Engineer: The target is a putative VRR-NUC domain-containing protein from a viral metagenome.

Target sequence: MAKIYSEEDLLNWIIGTRGLATMLGWKSLHIRPARAIKHGEETYRTPVSGDGEGFPDLLLARPPRLLLAEIKREDGKPSPQQSDWLDVLSRITNPPETFLWKPSDLDEIEEVLKW

Starting minibinder: DDDDDDDYYVEVTAYLNIDGVIIRIEVELPIDDDEDIEEVIARAQADPAFRGIVFFLEDEEGGPAARALRRLFAA

Predicted starting complex, target first:
Amino acid sequence: MAKIYSEEDLLNWIIGTRGLATMLGWKSLHIRPARAIKHGEETYRTPVSGDGEGFPDLLLARPPRLLLAEIKREDGKPSPQQSDWLDVLSRITNPPETFLWKPSDLDEIEEVLKW
Amino acid sequence: DDDDDDDYYVEVTAYLNIDGVIIRIEVELPIDDDEDIEEVIARAQADPAFRGIVFFLEDEEGGPAARALRRLFAA
């Protein structure tokens, strides 16, 4: 009944306590996006600096596999920085698996995480 | 009751080594009610699934520490 529409909904479907990756034995890290510092706020973390700009949102590990995934709304596109990171990651000597996942990709996500 | 355990997380700094490239990211780690942050980091650091990742408390990050960790992972 509930549809997966937002990035948060998809993320929870994947890494929530009863999410697909959790149930299949994957360990996960949710990578926080950069946050703009507003004047007067003292309680939030230092913004993510340039080394991580555009890096994927999600790391999933189940040795020997390591996945990095960018999570997007159905109408979302990767930014130039995100596209650049995906390209860079695909070119290293021992590349991690990388993905761009949208709510319509549930079947693909299942196939990837099963294996 | 059962939902309370899923409400807690802590944000920590992580350094990820991908083929010698060190990337600084911020990650969320789940924390149990009776767990402190040092226990969370120790648990994550010991997990073989996160090999190649080094976790820090916010205040432990620094140029010297980051350089030392890069040497450990890359060299």

Analyst: Nothing here is measured; all structures and effects on binding are computed predictions.

Engineer: Would swapping the starting binder for the E28R, P48L, A49S variant improve our hit?

Analyst: No, it is predicted to be a large setback, with no reliable placement on the target. Binder E28, on the second strand, hydrogen-bonds to target H30 and forms a salt bridge with target R32, which an arginine would probably repel. In a binder loop, P48 grazes target P63, and A49 rests against target K27, A61 and P63. The charge reversal is a natural suspect, but the mutations aren't separated. The starting design stays.

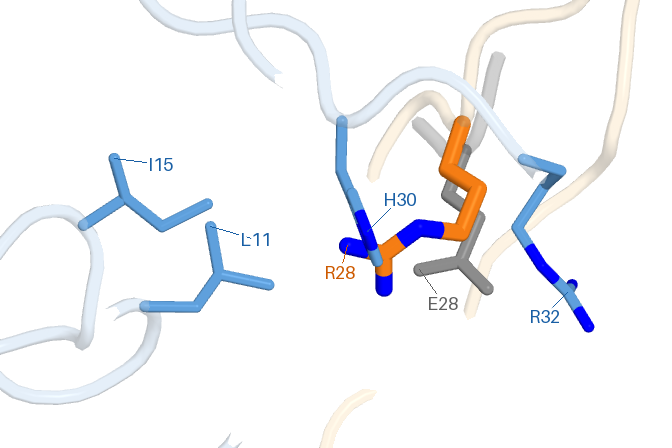
Binder E28R, laid onto the earlier pose near target L11, I15, H30 and R32, with the old side chain gray, the new one orange and target residues blue. Only one of the repeated predictions is pictured each time, with dashes for its possible hydrogen bonds; the discussion ignores those that don't recur across predictions.

Engineer: Would E11P, V27A and E28D hurt how the binder sticks?

Analyst: No, the prediction shows no real effect, so they aren't adopted. The pose shifts, but the smaller A27 still meets target L29 and I31, and D28 keeps the backbone bond to target H30 and the salt bridge to target R32. On the first strand, P11 only brushes that arginine. Preserving the chemistry at 27 and 28 may be why shortening them is tolerated.

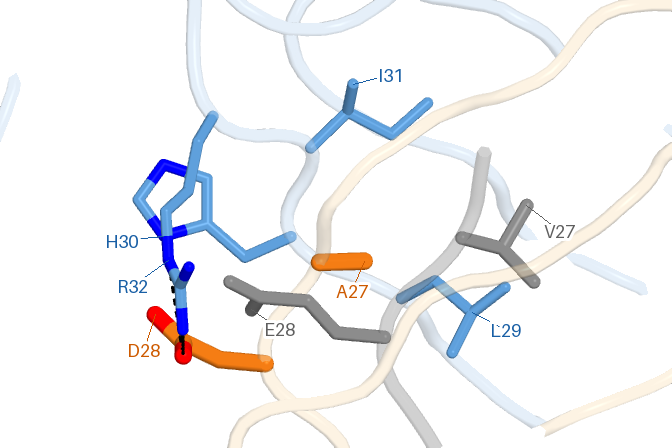
Binder E28D and V27A beside target L29, H30, I31 and R32.

Engineer: Are I23V and I25L likely to make it stickier?

Analyst: Yes, it is predicted to be stickier, and becomes the best design so far. Both second-strand residues keep their hydrophobic partners: target F55 and W85 for V23, target I31 and F55 for L25. The pose shifts, bringing binder Y15 and I22 against target V48 and pairing the I22 backbone with target S49, while binder D19 leaves target I92 and binder V27 leaves target L29. The reshaped side chains may let the strand settle better.

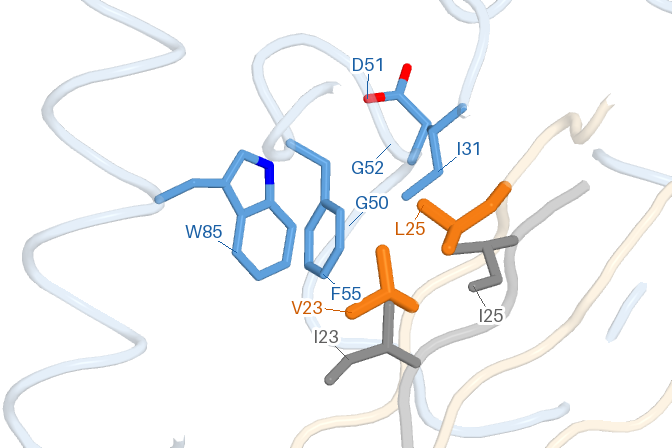
Binder I23V and I25L with target I31, F55 and W85.

Engineer: Would adding D4L, V27A and E28D improve on that design?

Analyst: Yes, a predicted improvement, and all three carry forward. Loop position 4 has no lasting target contact either way. Binder position 27 trades target I31 for L29, D28 retains the glutamate's interactions with target H30 and R32, and binder R70 replaces L69 against target T46, adding a hydrogen bond. V27A and E28D were also in the neutral second round, so the new background or the accompanying mutation may make the difference.

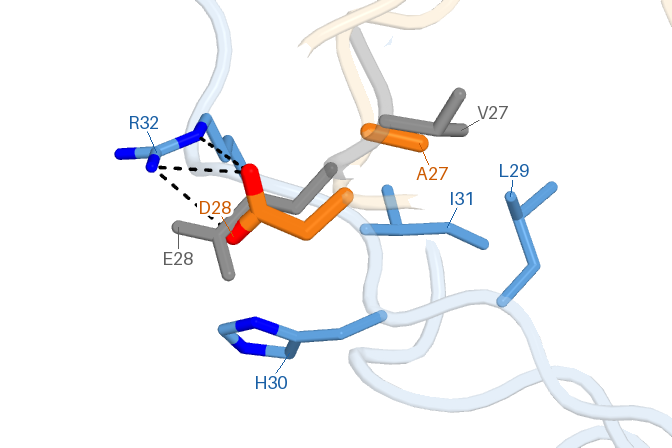
Binder E28D and V27A with target L29, H30, I31 and R32.

Engineer: Would F50H, G62M and A74I weaken binding?

Analyst: Yes, they are predicted to hurt badly and leave the pose uncertain, so they are dropped. All sit in binder loops. F50 lies against target K27, S28 and L59, whereas G62 only skims target Y44 and A74 has no stable partner. A more polar histidine may suit the F50 patch poorly, though replacing a flexible glycine could also disturb the binder.

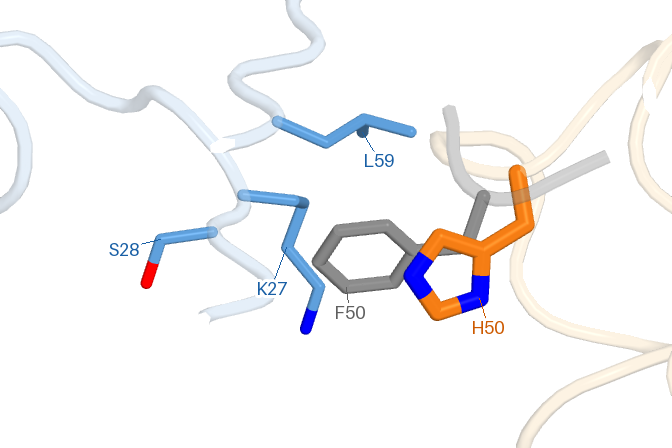
Binder F50H near target K27, S28 and L59.

Engineer: Should D47L, I53N and F55H give a tighter grip?

Analyst: No, the expected grip is far weaker, with no dependable pose, so we keep none. Binder D47 forms a salt bridge with target K27, which leucine cannot do. Binder I53, in a loop, and F55, on the third strand, cover target L59 and L29 respectively, and polar replacements probably match those leucines badly. Any of the three could contribute.

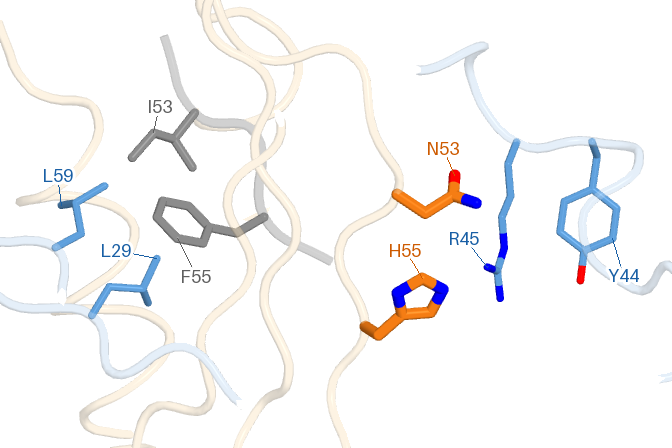
Binder F55H and I53N, laid onto the earlier pose, with target L29, Y44, R45 and L59.

Engineer: Would the E11P, V21K, I22L variant be a step up from the best design so far?

Analyst: Yes, it is a computed improvement and takes over. P11 gives up a salt bridge to target R32. On the second strand, position 21 moves from target W85 to the polar S49, a plausible neighbor for lysine, while L22 keeps target V48 and the backbone pairing with S49. Elsewhere, binder D7 gains hydrogen bonds to target T17, and the binder's A27 backbone gains one to target R32. These may outweigh the losses, but no single mutation can be credited.

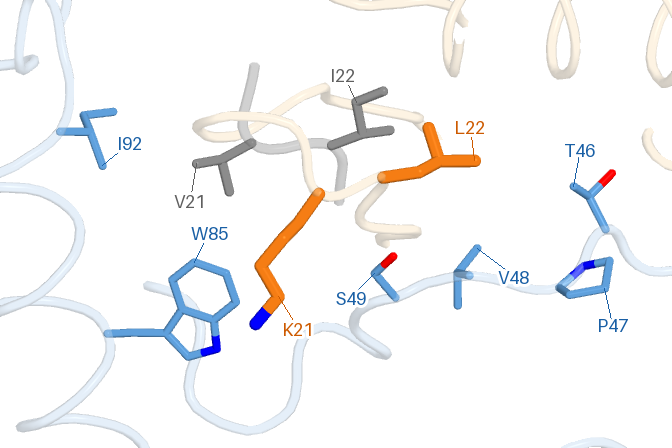
Binder I22L and V21K near target V48, S49 and W85.

Engineer: Would Y9F, R24K and A49S cost us any binding?

Analyst: Yes, they are predicted to hurt and are set aside. Despite the like charge, binder R24 on the second strand lies along target R45, also touching V48 and hydrogen-bonding to the T46 and G50 backbones. K24 makes only glancing contacts, suggesting that positive charge alone cannot replace arginine's reach and hydrogen bonding. Binder F9 loses a faint contact with target I15 and G16, and binder S49 keeps the alanine's partners. The bonds just gained by binder D7 and A27 also disappear.

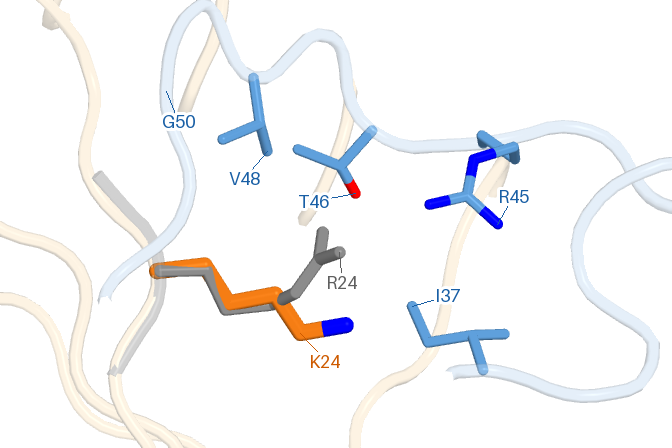
Binder R24K among target I37, R45, T46, V48 and G50.

Engineer: Are P30I and E58A likely to make the binder stickier?

Analyst: No, it is modelled as far less sticky, and neither is kept. On the second strand, I30 actually gains contact with target I15 and S28, including a backbone bond to S28. But A58 cannot keep its loop's salt bridge to target R32, and the shifted pose separates binder E26 from target R35 and binder A49 from target K27. The local gain seems to come at the expense of the wider interface.

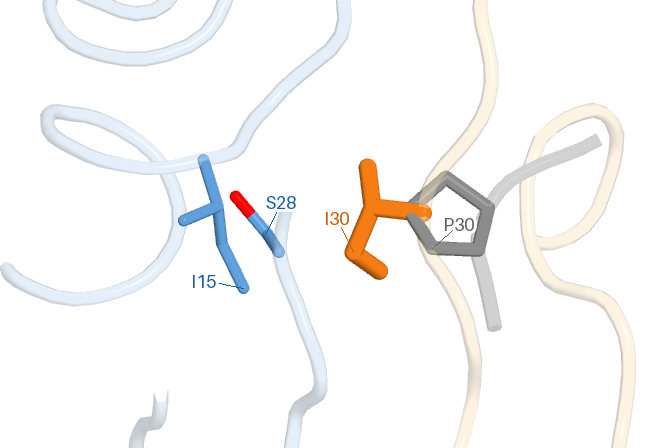
Binder P30I beside target I15 and S28.

Engineer: Would switching to the V10A, V40A, G63P variant improve our hit?

Analyst: Yes, an improvement is predicted, making this the best design so far. The positions lie in the binder's first strand, first helix and second helix respectively, and none steadily touches the target before or after. The contacts don't explain the gain; an effect on the binder's own shape or rigidity is one possibility.

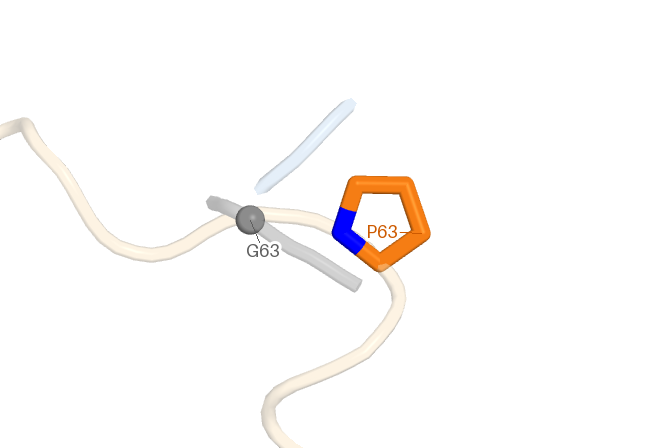
Binder G63P, with the old binder laid onto the new pose and no target residue close enough to draw.

Engineer: Would A27V, D33P and D47E hurt its hold?

Analyst: Yes, a weaker hold is expected, so they are discarded. V27 keeps target I31 but loses target L29 and the backbone bond to R32. E47 still touches target K27, but without the salt bridge, so an acid's length may matter there. Loop position 33 has no steady partner either way. New contacts elsewhere, including binder I18 with target I92, apparently don't compensate.

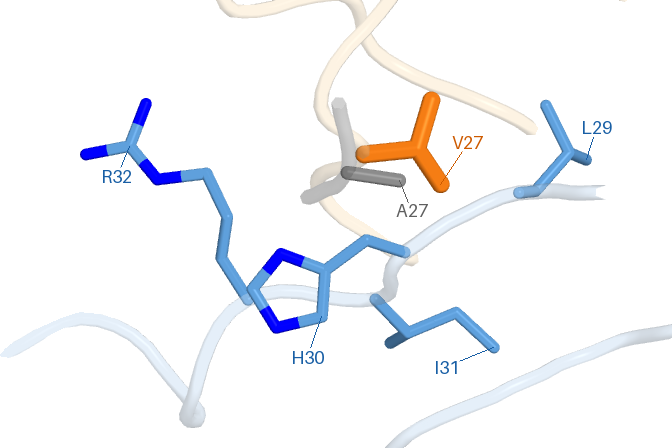
Binder A27V with target L29, H30, I31 and R32.

Engineer: Are K21R, E26R and A27K likely to strengthen binding?

Analyst: No, predicted binding is far weaker, with no trustworthy pose, and none carries forward. Binder E26 pairs with target R35 and R45, so arginine would probably turn attraction into repulsion. K27 would put a long, charged binder side chain against the hydrophobic target L29 and I31. K21R, beside target S49, is chemically milder, though its share is unknown.

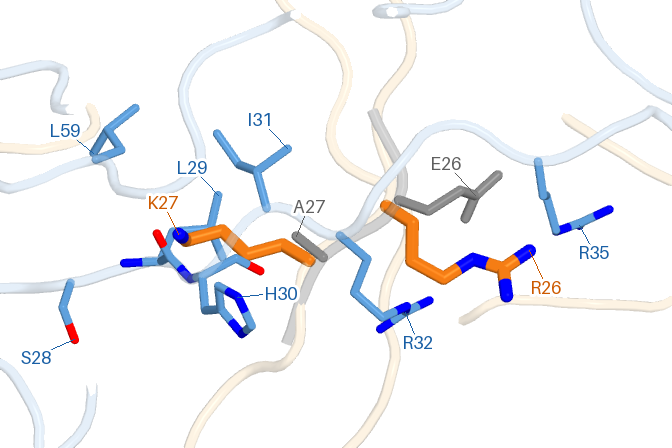
Binder A27K and E26R, laid onto the earlier pose, near target L29, I31, R32 and R35.

Engineer: Would trading the best design so far for the D7Q, A27V, P30S variant help?

Analyst: No, that is a large predicted setback. Binder D7, in a loop, nestles against target G16 and T17 and hydrogen-bonds to the latter, which Q7 hardly reaches. V27 again loses target L29 and the backbone bond to R32, and S30 loses proline's slight contact with target S28. Loosening two separate attachment points may explain the size of the drop.

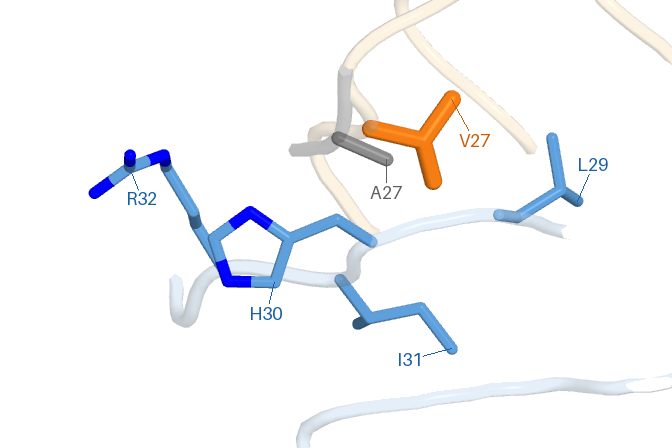
Binder A27V beside target L29, H30, I31 and R32.

Engineer: Would K21E, R24E and D47E hurt how it sticks?

Analyst: Yes, they are predicted to hurt, so we leave them out. The pose shifts, E21 loses target S49, and E47 again lacks the salt bridge to target K27. E24 gains one to target R35 but gives up arginine's contacts with target R45, T46, V48 and G50. Fitting that target loop seems to matter more than complementing its charge.

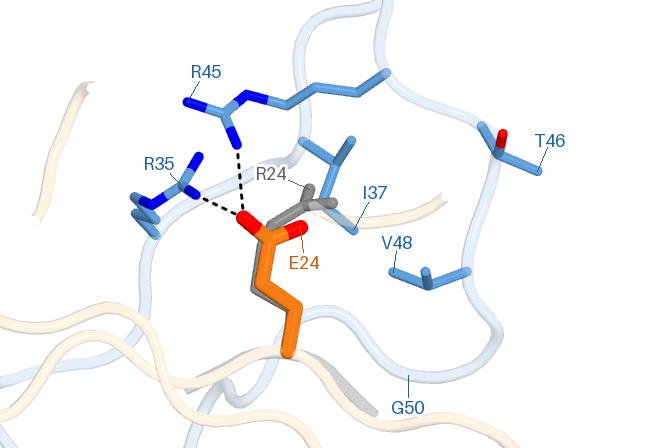
Binder R24E among target R35, I37, R45, T46, V48 and G50.

Engineer: Is the binder likely to be stickier with K21R, A27V and E58P?

Analyst: No, it is expected to be less sticky, and the best design so far stands. R21 keeps target S49, while P58 loses the salt bridge to target R32. This time V27 touches both target L29 and I31, yet still lacks the backbone bond to R32. In all three A27V rounds, binder L29 also loses target L29. Valine's branching may disturb how this strand sits, although A27V never appears alone.

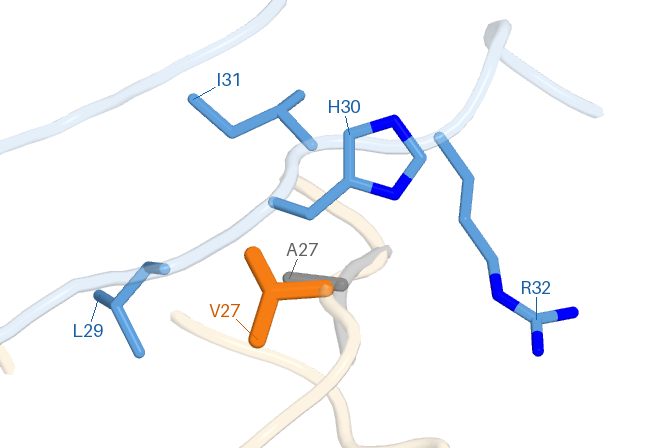
Binder A27V near target L29, H30, I31 and R32.

Engineer: Would the A46R, A74G, A75L variant improve our hit?

Analyst: No, it is predicted to be a lateral change and isn't adopted. Binder position 46 is in the first helix, and 74 and 75 are in the tail. None holds a target contact before or after, which fits the outcome.

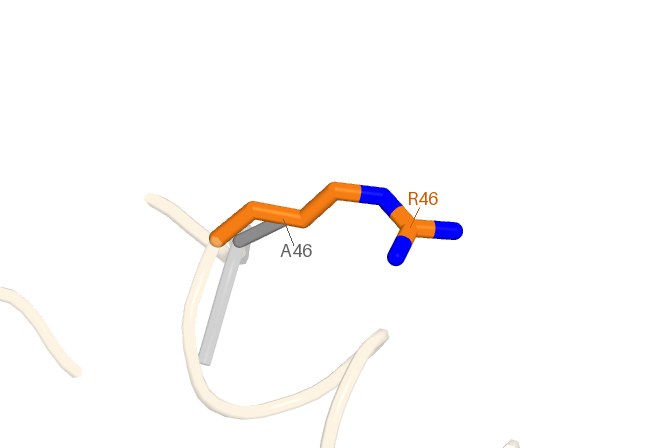
Binder A46R, with no target residue near enough to draw.

Engineer: Which design is best overall?

Analyst: The one from round ten, carrying D4L, V10A, E11P, V21K, I22L, I23V, I25L, V27A, E28D, V40A and G63P. It is predicted to bind far better than the start, with a confidently modelled interface.

Its sequence: DDDLDDDYYAPVTAYLNIDGKLVRLEADLPIDDDEDIEEAIARAQADPAFRGIVFFLEDEEGPPAARALRRLFAA

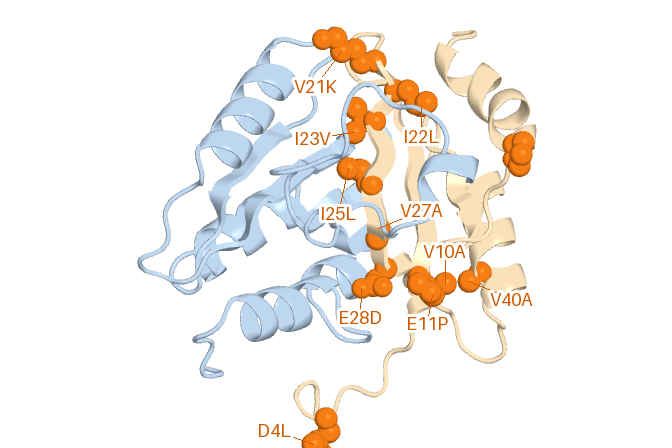
The whole final complex, with the target pale blue, the binder pale orange and side chains that differ from the start as orange spheres.

Engineer: What does this target want from a binder?

Analyst: The predictions favor a second strand that pairs its backbone with target H30, R32, S49 and G50. Along it, they favor hydrophobic side chains of suitable size: L22 against target V48, V23 against target W85, L25 against target I31 and F55, and a small A27 against target L29 and I31. Binder Y15, I18, F50 and F55 extend that nonpolar cover.

They also favor acids facing the target's basic residues: binder E26 for R35 and R45, binder D28 and E58 for R32, and binder D47 for K27. Binder D7 adds hydrogen bonds to target T17, and binder position 24 appears to prefer arginine to lysine or glutamate.

The predictions argue against removing or reversing those acids, making the hydrophobic contacts polar, or enlarging position 27 in this design. Because the mutations come in groups, each single-position preference remains an inference.